A tryptophan lay among the leucines and valines of the binding site, offering a broad aromatic surface on a strand flanked by hydrophobic helices and charged loops. It belonged to the target, the SCP2 domain of the ubiquinone biosynthesis accessory factor UbiT from Escherichia coli O6:H1.

Target sequence: LDDGELEFLEGRWLSIHVRDIDLQWFTSVVNGKLVVSQNAQADVSFSADASDLLMIAARKQDPDTLFFQRRLVIEGDTELGLYVKNLMD

The starting design was a 93-residue minibinder that met the target mainly through its first two helices.

Starting sequence: SLLGGIKIMLILLRFLESVLELFPKRKDLMQFIKNFLQLFKDDFPDVDPQLNKGIDEVLASDDPKEIISELKRIIKIVERLKAEQAAKEAANN

Predicted starting complex, target first:
């Protein structure tokens, strides 16, 4: 279990919106375990197209670059968004 | 670090498995997962035949229940690989 890497999400909700396929879900950490839901009140939201998210996930593209290009949109709790972005390097 | 990369991949695998359970009929999500696993091989040492078999079974399947089951098996394998890498790095320090 990776409690240390995701501790910042404990009790907080992140929304992921994949714009081009219109898919949205919410994620948090509850008792050290990753949870997902179709409905929650997000503290921070990330929005991007699917191909950009794939490149971030595969570590082939830097989230900061996509953010400055307005391809990755982050709204809400800016400090929480930074922790998520730093997790992805 | 290699251990850091394995940790992030494990988080992403758990994340994708959980999201597929929410949206099992979304073929675009299944294709995203297949694309991720193909790219995952490039970032991860090819040292485990059960991992390669699991990835191949996901790539060959169109059934979300089969893909979810195989993702759970892959997650367990990566958890073991993470523990092995952590022990190697502790021993080299």
């Amino acid at each position: 279990l990776d409690d240390g890497e995701l501790e910042f999400l404990e009790g907080r909700w992140l929304s992921i919106h994949v714009r081009d396929i219109d898919l949205q879900w919410f994620t948090s950490v509850v008792n050290g375990k990753l949870v997902v839901s179709q409905n929650a009140q997000a503290d921070v939201s990330f929005s991007a197209d699917a191909s950009d998210l794939l490149m971030i996930a595969a570590r082939k593209q830097d989230p900061d670059t996509l953010f400055f290009q307005r391809r990755l949109v982050i709204e809400g709790d800016t400090e929480l968004g930074l922790y998520v972005k730093n997790l992805m390097d | 670090s290699l251990l850091g990369g394995i940790k992030i991949m494990l988080i992403l695998l758990r994340f994708l498995e959980s999201v597929l359970e929410l949206f099992p009929k979304r073929k675009d999500l299944m294709q995203f997962i297949k694309n991720f696993l193909q790219l995952f091989k490039d970032d991860f040492p090819d040292v485990d035949p059960q991992l390669n078999k699991g990835i191949d079974e996901v790539l060959a399947s169109d059934d979300p229940k089969e893909i979810i089951s195989e993702l759970k098996r892959i997650i367990k394998i990566v958890e073991r690989l993470k523990a092995e890498q952590a022990a190697k790095e502790a021993a080299n320090n």

All structures and changes in binding described here were computed predictions, not measurements. Each candidate was made from, and compared with, the parent sequence, meaning the best design up to that point.

The first candidate put tyrosine in place of Asp28, a residue of the binder's second helix that rested against target Ile21. It ranked far worse. The tyrosine still reached Ile21, but binder Phe23 lost target Trp25, and binder Arg14 lost its salt bridge to target Asp2. Accommodating the large ring may have shifted the whole binder.

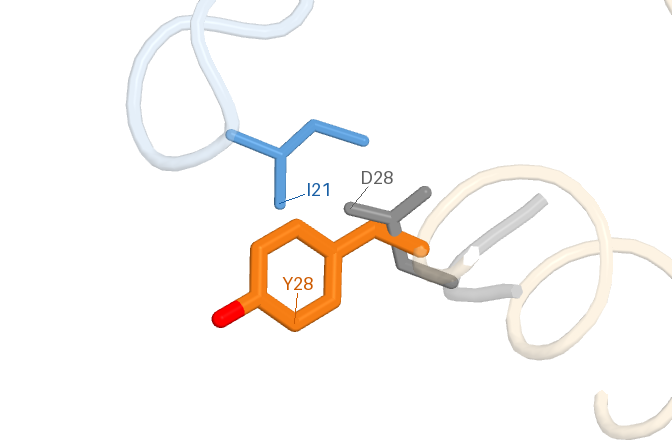
Tyrosine (orange) in place of binder Asp28 (gray), with target Ile21 (blue). In every panel, a dashed line is a polar contact in that particular model; the discussion ignores those that don't recur across predictions.

Farther along that helix, glycine went in place of Phe36, whose ring lay on target Ala57. The mutation was computed to be slightly unfavorable. Glycine only grazed target Leu54, and the small penalty suggested that the ring's packing was useful but not essential.

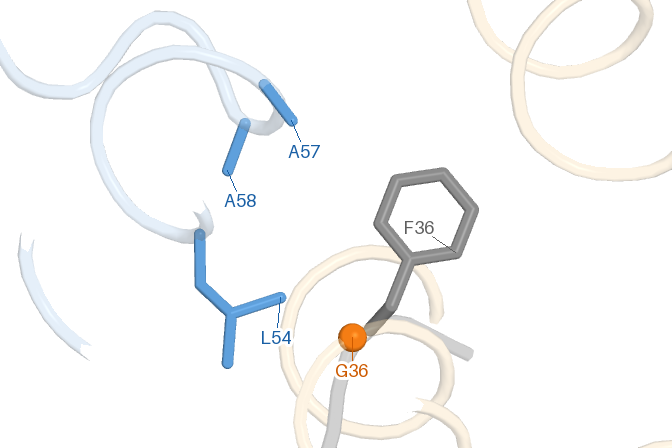
Glycine in place of binder Phe36, with target Leu54, Ala57 and Ala58.

In the loop between the two helices, one candidate combined tyrosine in place of Phe23 with asparagine in place of Arg26. The phenylalanine had contacted target Leu23, Trp25 and Gln38, while the arginine had touched target Leu23 and hydrogen-bonded to the backbone of target Ile21. The pair ranked worse. Tyrosine gained a hydrogen bond to the backbone of target Gln24 but left Trp25, and the shorter asparagine lost the bond to Ile21. Either loss could have outweighed the gain.

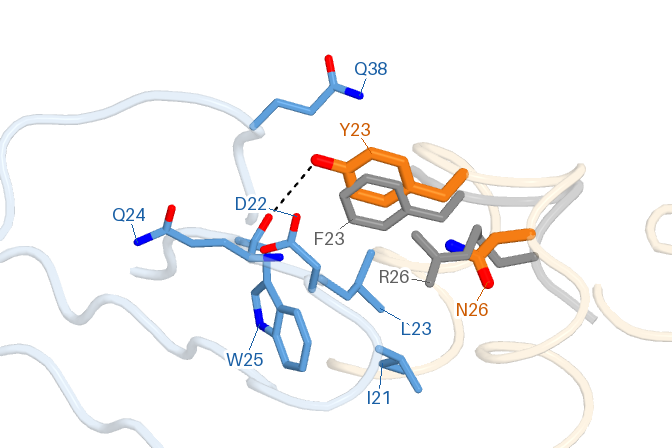
Tyrosine in place of binder Phe23 and asparagine in place of Arg26, with target Ile21, Leu23, Gln24 and Trp25.

Next came asparagine in place of Leu22 and isoleucine in place of Leu39. On the first helix, Leu22 had covered target Val36, Ser37 and Gln38, with a backbone hydrogen bond to Gln38. On the second, Leu39 had met target Leu54 and Ala58. The combination was computed to be strongly unfavorable. Isoleucine kept both partners, whereas asparagine retained only Val36. That pointed to the polar replacement at position 22, although neither mutation was tested alone.

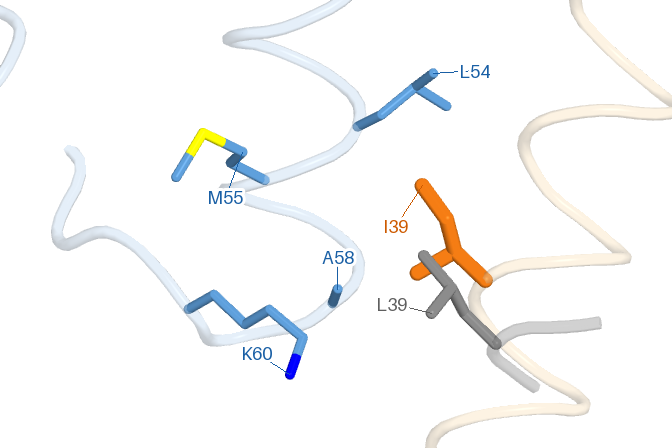
Isoleucine in place of binder Leu39, with target Leu54 and Ala58.

Early in the first helix, alanine in place of Gly5 accompanied histidine in place of Ile8. The glycine had no consistent partner, and the isoleucine had leaned on target Leu87. This candidate ranked better and became the parent sequence. Both new residues brushed target Arg59, and histidine also skimmed Leu87. Such light contacts did not explain the gain, though alanine might have steadied the helix, as it generally does relative to glycine.

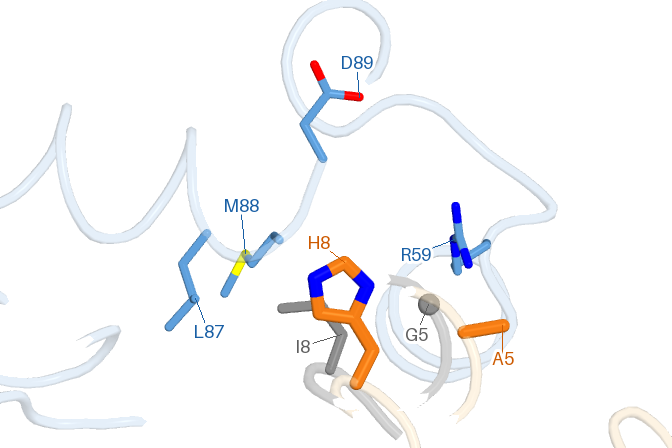
Alanine in place of binder Gly5 and histidine in place of Ile8, with target Arg59 and Leu87.

The new parent received tyrosine in place of Asp28, which adjoined target Ile21, and isoleucine in place of Leu39, which sat on target Leu54 and Ala58. The result ranked far worse. Those contacts survived and isoleucine added target Lys60, but binder Phe23 again parted from target Trp25. The tyrosine was the likelier cause, given its earlier effect alone.

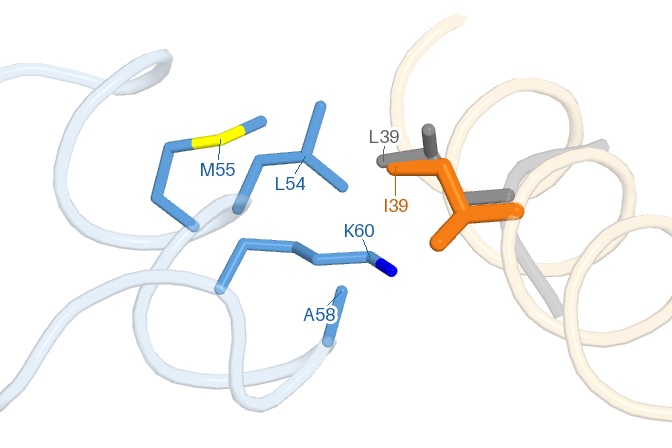
Isoleucine in place of binder Leu39, with target Leu54, Ala58 and Lys60.

Three mutations in the first helix followed: tyrosine in place of Lys7, aspartate in place of His8 and methionine in place of Leu22. The lysine had formed a salt bridge with target Asp3, the histidine had lightly met target Arg59 and Leu87, and the leucine had spanned target Val36 through Gln38. Together they were computed to be highly unfavorable. The binder could no longer be placed reliably, leaving no contacts to interpret. Removing a positive charge and adding a negative one near an acidic stretch of the target may have contributed.

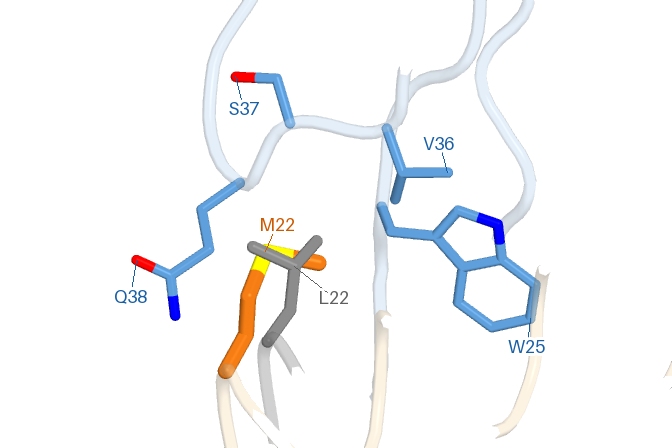
Methionine in place of binder Leu22, with target Val36, Ser37 and Gln38.

Glutamine was then tried in place of Ser18, a first-helix residue touching target Val36. The candidate ranked about level with the parent and was not kept. The longer side chain preserved that contact and hydrogen-bonded to the backbone of target Leu34, perhaps gaining only enough to offset its lost flexibility and bonds to water.

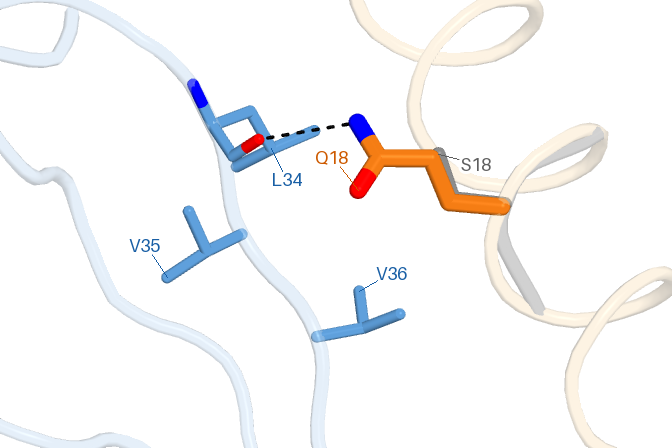
Glutamine in place of binder Ser18, with target Leu34 and Val36.

One position along, phenylalanine went in place of Val19, which lay against target Trp25. It ranked far worse, and no dependable bound arrangement emerged. Plausibly, the space beside the tryptophan suited a compact side chain and could not admit another ring.

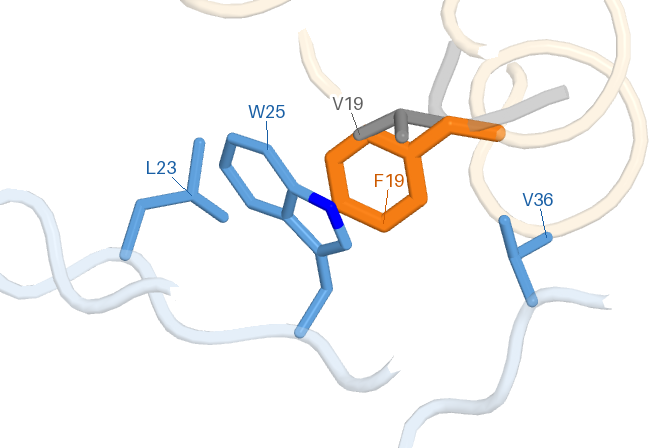
Phenylalanine in place of binder Val19, with target Leu23, Trp25 and Val36.

Another candidate carried isoleucine in place of His8, lysine in place of Arg14 and isoleucine in place of Leu39. On the target, the histidine had grazed Arg59 and Leu87, the arginine had paired with Asp2, and the leucine had contacted Leu54 and Ala58. The set was computed to be strongly unfavorable. Each replacement kept the same partners, so the contacts left the drop unexplained.

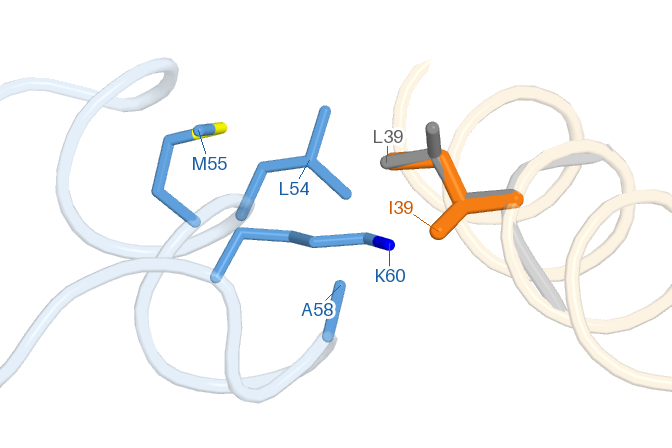
Isoleucine in place of binder Leu39, beside target Leu54, Met55 and Ala58.

Near the binder's amino terminus, aspartate was put in place of Gly4, which only just reached target Arg59. The mutation was computed to be roughly neutral, and the parent stayed. Despite its complementary charge, aspartate made only glancing contact with the arginine, probably too little to matter.

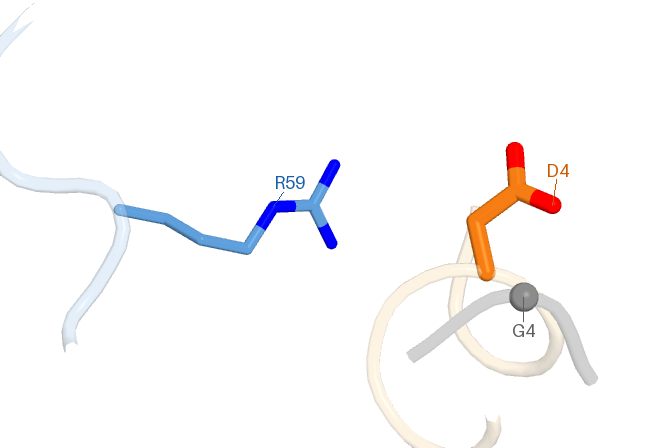
Aspartate in place of binder Gly4, with target Arg59.

In the middle of the first helix, isoleucine went in place of Phe15, whose ring lay across target Trp25, Thr27 and Leu34. This was computed to be favorable and was carried forward. Isoleucine held Trp25 and Leu34 but gave up Thr27. The smaller hydrophobic side chain may have seated more comfortably against the strands, although no added contact accounted for the improvement.

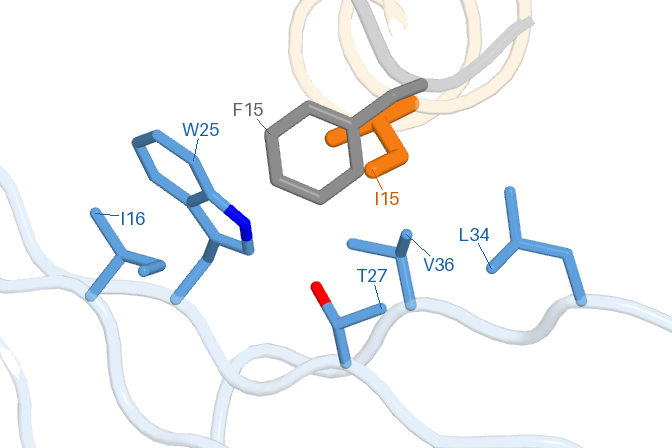
Isoleucine in place of binder Phe15, with target Trp25, Thr27 and Leu34.

That parent was given glutamine in place of Ser18, tyrosine in place of Phe36 and isoleucine in place of Leu39. Their target partners had been Val36 for the serine, Ala57 for the phenylalanine, and Leu54 and Ala58 for the leucine. The candidate ranked slightly better, and all three mutations were retained. Glutamine hydrogen-bonded to the target backbone at Leu34 and Val36, tyrosine extended its contact to Ala58, and isoleucine preserved the leucine's packing. The added contacts may have helped, but no single mutation could be credited. Isoleucine at position 39, previously seen only in much poorer candidates, was evidently tolerated here.

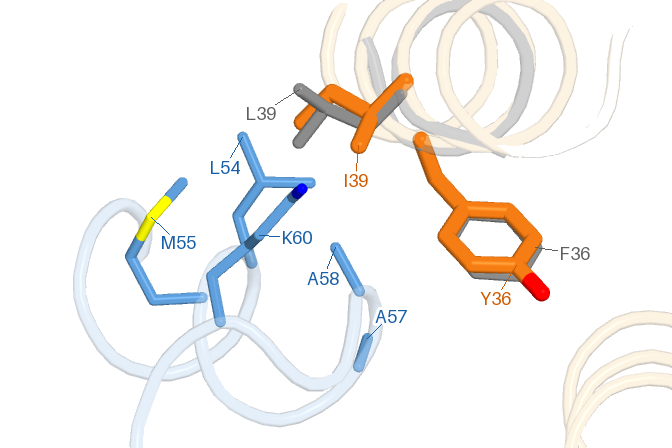
Tyrosine in place of binder Phe36 and isoleucine in place of Leu39, with target Leu54, Ala57 and Ala58.

Leucine in place of Gln18 was then paired with methionine in place of Arg26. Both original residues had hydrogen-bonded to the target backbone, the glutamine at Leu34 and Val36 and the arginine at Ile21. The candidate ranked about the same and was set aside. Those bonds disappeared, while leucine nestled against target Leu34 and Val36 and methionine against target Leu23. Hydrophobic packing, or a new hydrogen bond from binder His8 to the backbone of target Ala57, may have compensated.

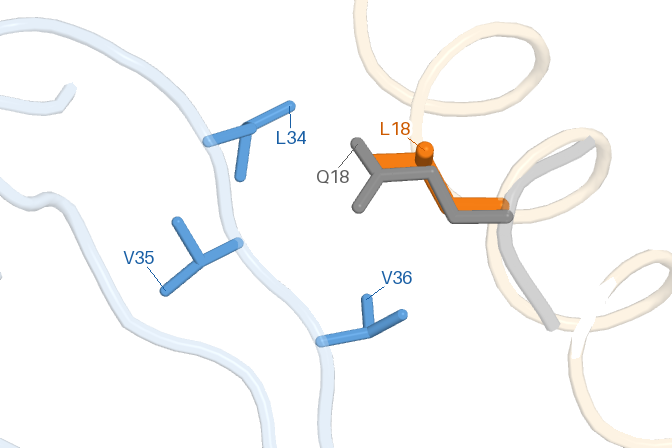
Leucine in place of binder Gln18, with target Leu34 and Val36.

The best design overall carried Ala5, His8, Ile15, Gln18, Tyr36 and Ile39. It ranked far better than the start, and its interface was predicted with confidence.

Final sequence: SLLGAIKHMLILLRILEQVLELFPKRKDLMQFIKNYLQIFKDDFPDVDPQLNKGIDEVLASDDPKEIISELKRIIKIVERLKAEQAAKEAANN

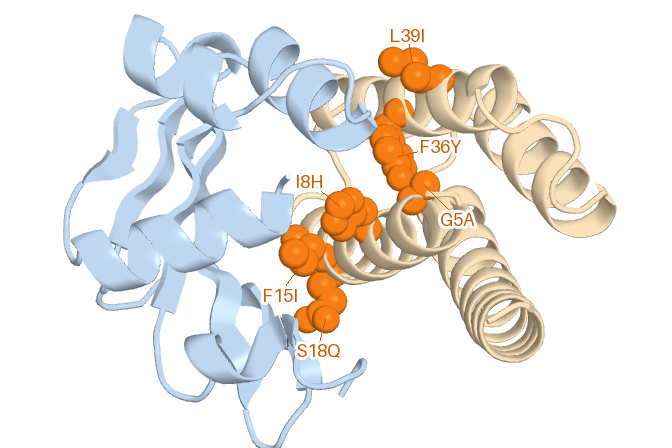
The final complex, with the target pale blue, the binder pale orange and side chains that differ from the start as orange spheres.

Against this target, the predictions favored moderately sized hydrophobic side chains along the strands, with binder Ile15, Val19 and Leu22 together covering target Trp25, Leu34 and Val36. Binder position 18 was more permissive, accepting serine, glutamine or, alongside another mutation, leucine. In the binder's loop, Phe23 and Arg26 lay against target Leu23, though the arginine's hydrogen bond appeared dispensable. Binder Phe32, Tyr36 and Ile39 supplied aromatic and aliphatic packing to the target helix bearing Leu54, Ala57 and Ala58.

At the edges, the best model paired binder Lys7, Arg14 and Lys82 with the target's acidic Asp2, Asp3 and Glu5, and binder Asp43 with target Lys60. Binder Ala5 and His8 were favored as a pair. The predictions argued most clearly against aromatic bulk at binder positions 19 and 28, and mildly against glycine at 36. With less certainty, because the mutations came in groups, they also discouraged replacing Leu22 or His8, or altering Phe23 and Arg26 together.